Side-chain changes in a nanobody against a putative pre-16S rRNA nuclease

Target, a putative pre-16S rRNA nuclease from Shouchella clausii: MKTIGLDVGTKTIGVAISDAFGWTAQGLPTIQRSEDDPNRDFEALAQLIKENDVQKVVIGYPKNMNGTVGESATRSETFARTLEQQCNVQTVLWDERLTTAAAQRVLIDADVSRKKRKKAVDKMAAVFILQGYLDRQSHTLT

Starting nanobody: QVQLVESGGGLVQPGRSLRLSCAASGYTFLVYPRAWYRQAPGKQRELVASIWFLGTTNYADSVKGRFTISRDNGKNTVYLQMNSLKPEDTAVYYCNVGPGEYWGQGTQVTVSS

Predicted starting complex, target first:
């Protein structure tokens, strides 16, 4: 039983998937969102959910810097509700900003350019969402 | 171009130790999850150990207490220290880096008396 992580944007959906034990996240190909048929996005996700016996989907929850809910966060909430209804899965909204900030600091300390840092972090967004969630689930005693 | 090179495998007697290394090209892997998998003949590939850049480690029950995953960020290398080896540990060991599902070529570990 695997877990999916999603980075839901306006034009793309970043996708990550866990191993069967929920230890590590791996990136999957990005879904290009359909302008012509919004249900095709959910059909693509439904297929992935079925193929991997997924029962939980973690969705990024991009709050504002002050912790308030903006337009992007509201979009993620709406997407989560629709996904639950159409694919019969549980969803969890997850704030990945602390993990992203930590990753930025590691890359800065390694003298990675601003352009390369942005590219790496953008590519990793779904992975950071899912891995941050998985890490939190495993750290209850430490 | 991304490359992962495993090394350190070999033939050892039960109870001995080996240390596997996986060198990766590219410093962007500093923030990627890293893992060791193994595949014995006729079996499916199984996850053995994982490490996250924030420090979290996980181990399969069959190796817990005997194997240790670690990393050296300066060398962009991850290690698997394998102690108290058993014949059941015989397999090809692969390292893995998400998110691109990058795999090395594998290194053979054989534990036999």
């Amino acid at each position: 039983m695997k877990t999916i992580g999603l980075d839901v944007g306006t034009k793309t959906i970043g996708v990550a998937i866990s191993d069967a034990f929920g230890w590590t996240a791996q990136g999957l190909p990005t879904i290009q969102r359909s302008e012509d048929d919004p249900n095709r996005d959910f059909e693509a996700l439904a297929q992935l959910i079925k193929e991997n016996d997924v029962q939980k989907v973690v969705i990024g929850y991009p709050k504002n810097m002050n912790g308030t809910v903006g337009e992007s966060a509201t979009r993620s909430e709406t997407f989560a509700r629709t996904l639950e209804q159409q694919c019969n899965v549980q969803t969890v909204l997850w704030d990945e900003r602390l993990t992203t900030a930590a990753a930025q600091r590691v890359l800065i300390d390694a003298d990675v350019s601003r352009k390369k840092r942005k590219k790496a972090v953008d590519k990793m967004a779904a992975v950071f969402i899912l891995q941050g969630y998985l890490d939190r689930q495993s750290h209850t005693l430490t | 171009q991304v490359q992962l090179v495993e090394s350190g495998g070999g033939l050892v007697q039960p109870g001995r130790s080996l240390r596997l290394s996986c060198a990766a090209s590219g410093y962007t892997f500093l923030v990627y999850p890293r893992a060791w998998y193994r595949q014995a003949p006729g079996k499916q590939r199984e996850l053995v150990a994982s490490i996250w850049f924030l420090g979290t480690t996980n181990y399969a029950d069959s190796v817990k207490g005997r194997f240790t995953i670690s990393r050296d960020n300066g060398k962009n290398t991850v290690y698997l220290q394998m102690n108290s080896l058993k014949p059941e540990d015989t397999a090809v060991y692969y390292c893995n880096v998400g998110p691109g599902e990058y795999w090395g070529q594998g290194t053979q570990v054989t534990v036999s008396s």

Numbering is sequential along each chain. The binder's CDR1 covers a hydrophobic target patch formed by A103, V106, L107, M124 and F128. CDR2 reaches target T99, Q131, D135 and W23, while CDR3 meets the strand carrying Q26 and G27. All structures and outcomes here are computed predictions, untested by experiment. Each round changes the template, the best binder so far.

Round 1. Y27V and V31F alter CDR1, where Y27 touches target V112 and V31 sits among target A103, V106, L107 and F128. In predicted binding, the advantage goes to the template. The variant cannot be placed reliably. Phenylalanine may crowd the patch, though shortening Y27 could also matter.

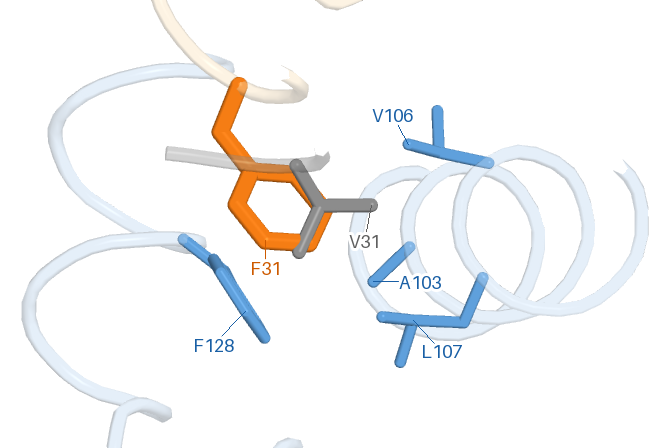
V31F beside target A103, V106, L107 and F128, with the old side chain gray, the new one orange and target residues blue. Throughout, dashed lines are the polar contacts of just the one model drawn; the text goes by what most predictions agree on, which may be fewer bonds.

Round 2. P99S replaces a CDR3 proline that contacts target M124 and forms a backbone hydrogen bond with target G27. The prediction places it above the template, which it replaces. Serine keeps the M124 contact, and the G27 bond passes to binder G98. Binder S50 gains target T24 and binder Y102 hydrogen-bonds to target K123, while binder F53 loses target T99. Removing proline's constraint probably lets the loop settle against the strand.

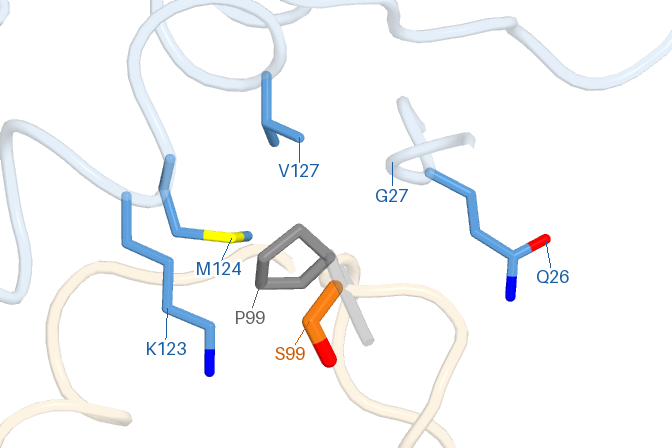
P99S with target Q26, G27, K123, M124 and V127.

Round 3. S50R and Y59K add positive charge to CDR2, where S50 rests on target T24 and Y59 grazes target W23. Per the model, the pair probably impairs recognition severely. No dependable binding mode emerges. Arginine may be too long for the space beside T24, but its effect is not isolated.

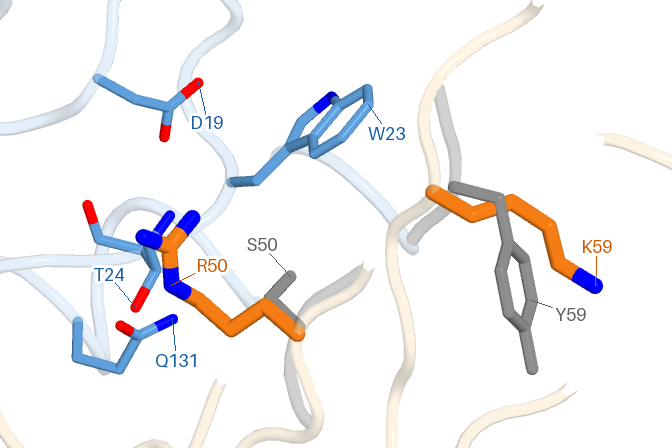
S50R and Y59K, laid onto the template's pose, with target D19, W23, T24 and Q131.

Round 4. P33I replaces the CDR1 proline lying against target V127 and Q131. The computed verdict is greatly reduced binding. The variant's position on the target is uncertain. Isoleucine is also nonpolar, so the loss suggests that proline's compact shape or backbone restraint matters.

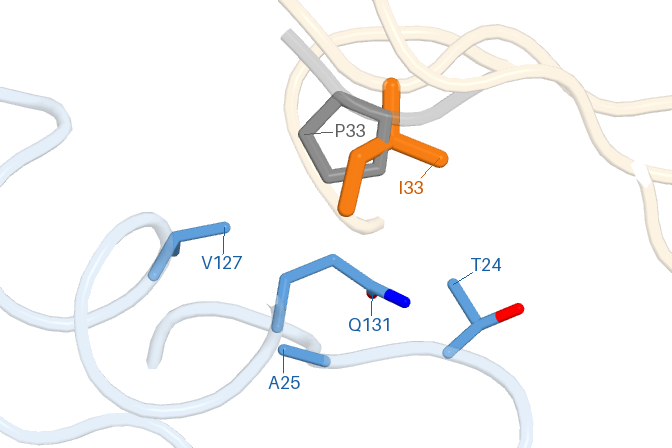
P33I with target T24, A25, V127 and Q131.

Round 5. S50A removes a hydroxyl beside target T24, and T56D replaces a CDR2 residue whose backbone hydrogen-bonds to target D135. Predicted binding favors the template by a wide margin. No trustworthy complex forms. Repulsion between the new aspartate and D135 is plausible, although the lost hydroxyl may contribute.

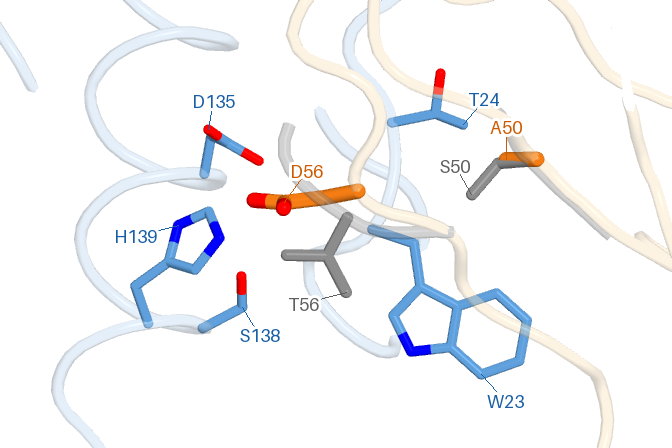
T56D and S50A, laid onto the template's pose, with target W23, T24, D135 and H139.

Round 6. V31K changes the valine on the hydrophobic patch, and L54V shortens a CDR2 residue touching target T99 and A102. The model ranks the pair far below the template and finds no convincing placement. Burying lysine's charge would probably be costly, and valine may reach less well than leucine.

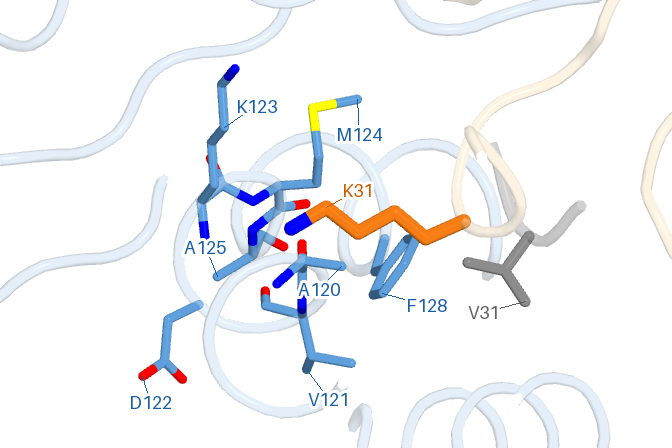
V31K, laid onto the template's pose, with target A120, K123, M124 and F128.

Round 7. G55S and Y59F alter CDR2 residues at the rim, G55 skimming target D135 and H139, and Y59 skimming target W23. Per the model, recognition probably stays intact, and the template is kept. S55 makes no consistent contact and F59 remains marginal, suggesting that the tyrosine hydroxyl adds little.

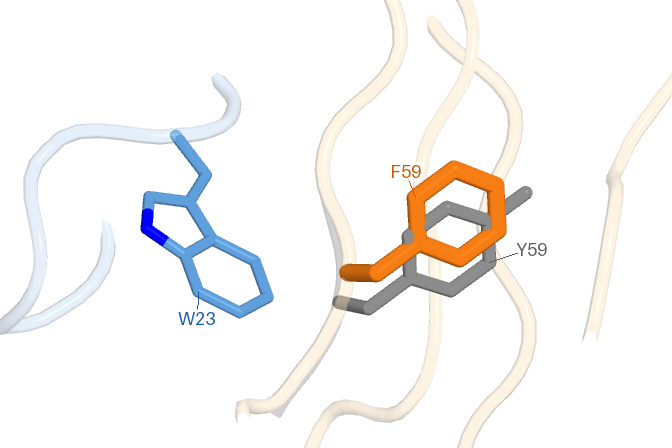
Y59F beside target W23.

Round 8. Y32I and G100Y alter CDR1 and CDR3. Y32 touches target M124 and F128 and hydrogen-bonds to the backbone of target A120, while G100 brushes target Q26 and G27. The predicted verdict is essentially unchanged binding, so the template stays. I32 now meets target T24 and Y100 meets target F21, while binder S99 and Y102 lose target M124 and K123. New contacts may simply offset lost ones.

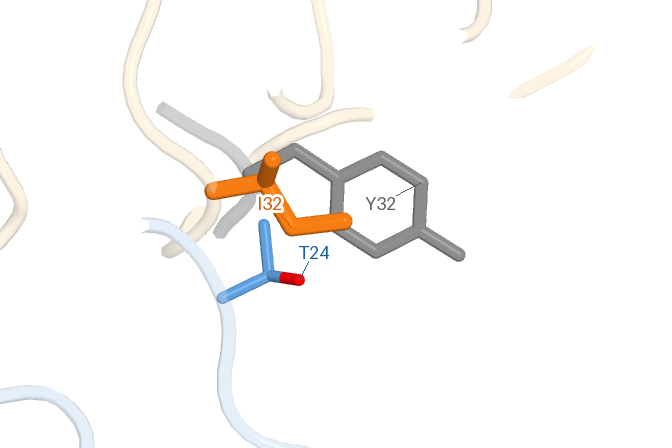
Y32I beside target T24, with the old binder laid onto the new pose.

Round 9. N58H changes a CDR2 residue resting on target W23, and G100S adds a side chain near target Q26 and G27. In predicted binding, the advantage goes to the variant, which becomes the template. H58 keeps W23 and hydrogen-bonds to target S138. S100 contacts Q26 and bonds to the G27 backbone through both its backbone and its hydroxyl. Binder S99 and Y102 lose target M124 and K123. Closer strand pairing may explain the gain, but so may the histidine.

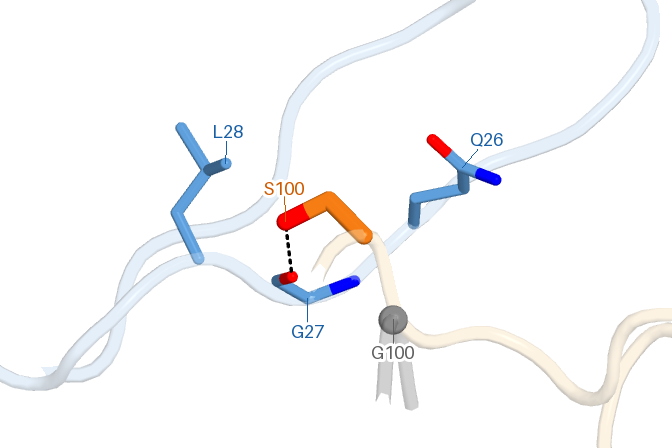
G100S with target Q26, G27 and L28.

Round 10. P33T replaces the proline against target V127 and Q131, and Y59G removes the ring near target W23. The prediction places the pair below the template. T33 touches target T24 and hydrogen-bonds to Q131, but leaves V127. Among other shifts, binder Y32 loses target F128 and binder S100 loses its backbone bond to target G27. As in round 4, proline may be needed to shape CDR1, though glycine could also loosen CDR2.

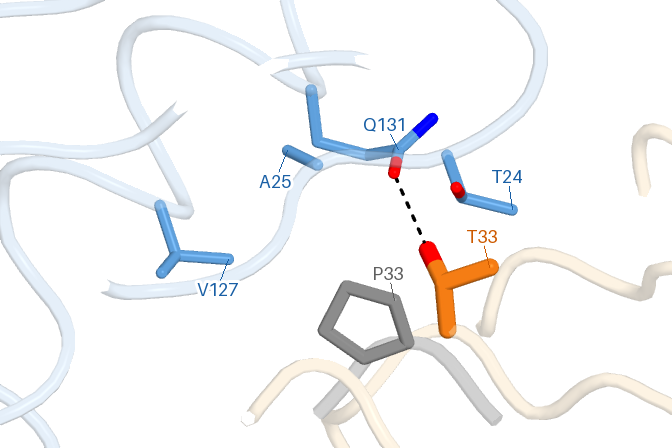
P33T with target T24, A25, V127 and Q131.

Round 11. V31M lengthens the residue on the hydrophobic patch, and N96L replaces a CDR3 hydrogen-bond partner of target Q26. Per the model, recognition is probably much impaired. M31 trades target V106 for M124, L96 finds no lasting contact, and framework Y37 also loses its bond to Q26. Stripping this glutamine of polar partners is a likely cost, possibly compounded by methionine's length.

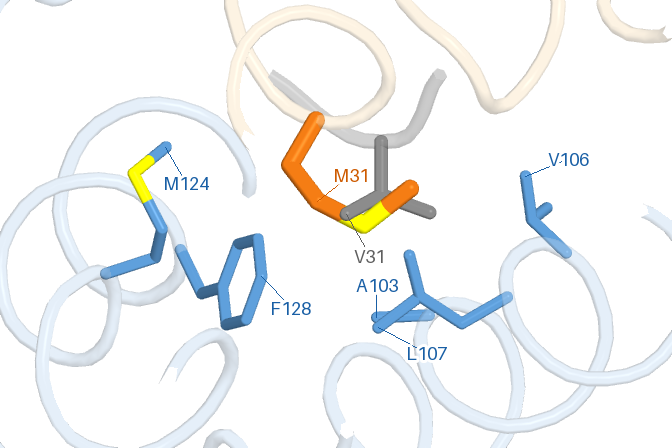
V31M with target A103, V106, L107, M124 and F128.

Round 12. S50G removes the side chain on target T24, and G98S adds one where the CDR3 backbone pairs with target G27. The computed verdict is reduced binding. G50 loses its contact and binder L30 leaves target V106, while S98 keeps the backbone bond and gains target V127. The lost T24 contact may be responsible, or serine may crowd the strand.

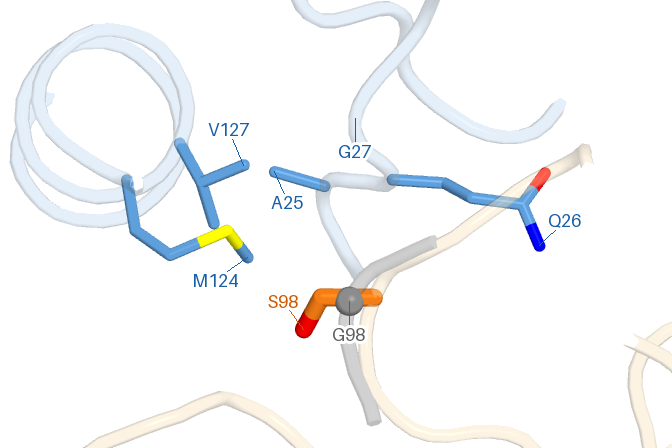
G98S with target A25, Q26, G27, M124 and V127.

Round 13. T56I and S100A remove hydroxyls from residues that hydrogen-bond to target D135 and G27, respectively. Predicted binding is about tied, and the template stays. I56 still touches D135, and A100 keeps target Q26 and the backbone bond to G27. Both hydroxyls therefore appear dispensable.

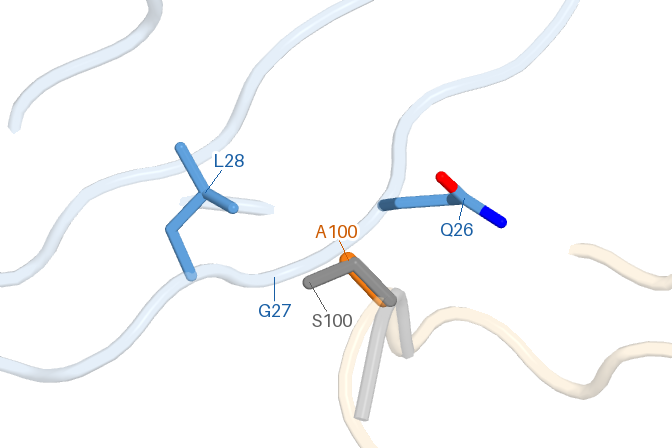
S100A with target Q26, G27 and L28.

Round 14. V31M again lengthens the valine on the patch, now with G98K at the backbone pairing with target G27. The model ranks the pair far below the template and cannot settle on a binding mode. Either longer side chain could obstruct close approach.

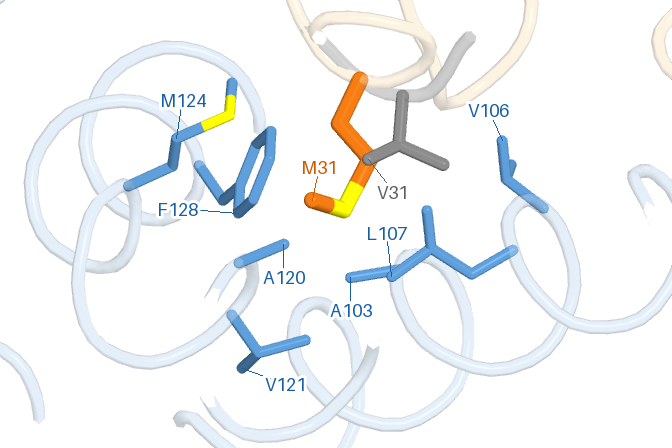
V31M with target A103, V106, L107, M124 and F128.

Round 15. W52F shrinks a CDR2 ring touching target T99, Q131, G132 and D135, while Y59R changes the residue grazing target W23. Per the model, the pair probably enhances recognition, and it becomes the template. F52 keeps T99 and Q131 and exchanges G132 and D135 for target F128, which binder Y32 loses. Binder F53 regains target T99. R59 remains peripheral, so a better-fitting ring is the likelier explanation, although neither change is isolated.

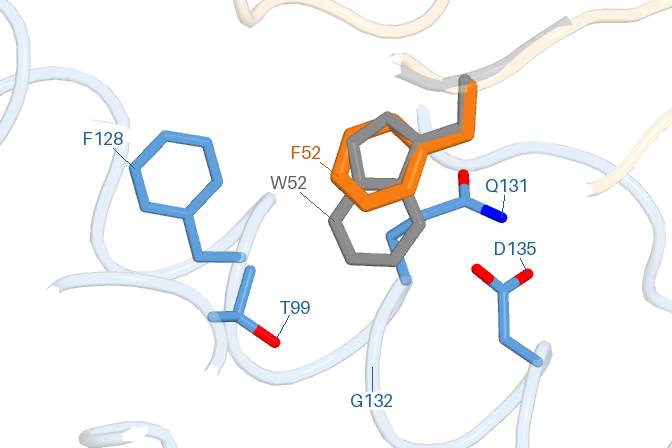
W52F with target T99, F128, Q131, G132 and D135.

The best design carries P99S, N58H, G100S, W52F and Y59R. It is predicted to bind far better than the start, with a confidently modelled interface.

Final nanobody: QVQLVESGGGLVQPGRSLRLSCAASGYTFLVYPRAWYRQAPGKQRELVASIFFLGTTHRADSVKGRFTISRDNGKNTVYLQMNSLKPEDTAVYYCNVGSSEYWGQGTQVTVSS

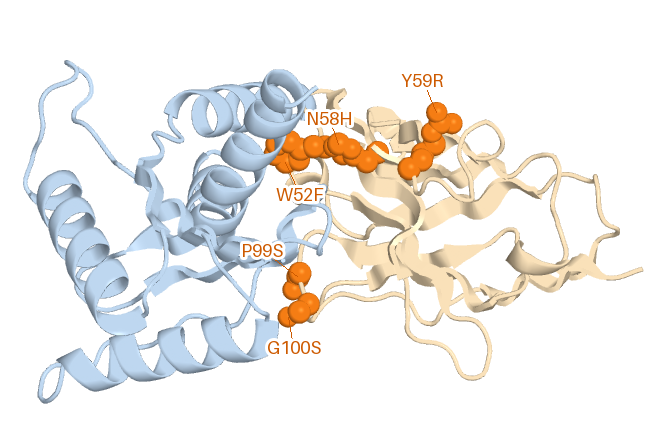
The final complex, target pale blue and binder pale orange, with side chains that differ from the start as orange spheres.

Against this target, the predictions favor compact nonpolar residues on the helices: binder V31 on the hydrophobic patch, P33 against target V127 and Q131, and F52 and F53 near target T99. Along the strand, they favor binder S50 on target T24, polar N96 and Y37 at target Q26, and a proline-free CDR3 whose small G98 and S100 pair with the G27 backbone. Binder H58 suits target W23, while position 59 accepts aromatic or basic side chains in some combinations.

They disfavor longer or charged residues at binder 31, replacing P33, S50 or G98, leucine at 96, and an acid at 56 beside target D135. Apart from P33I, these warnings rest on paired changes and are correspondingly less certain.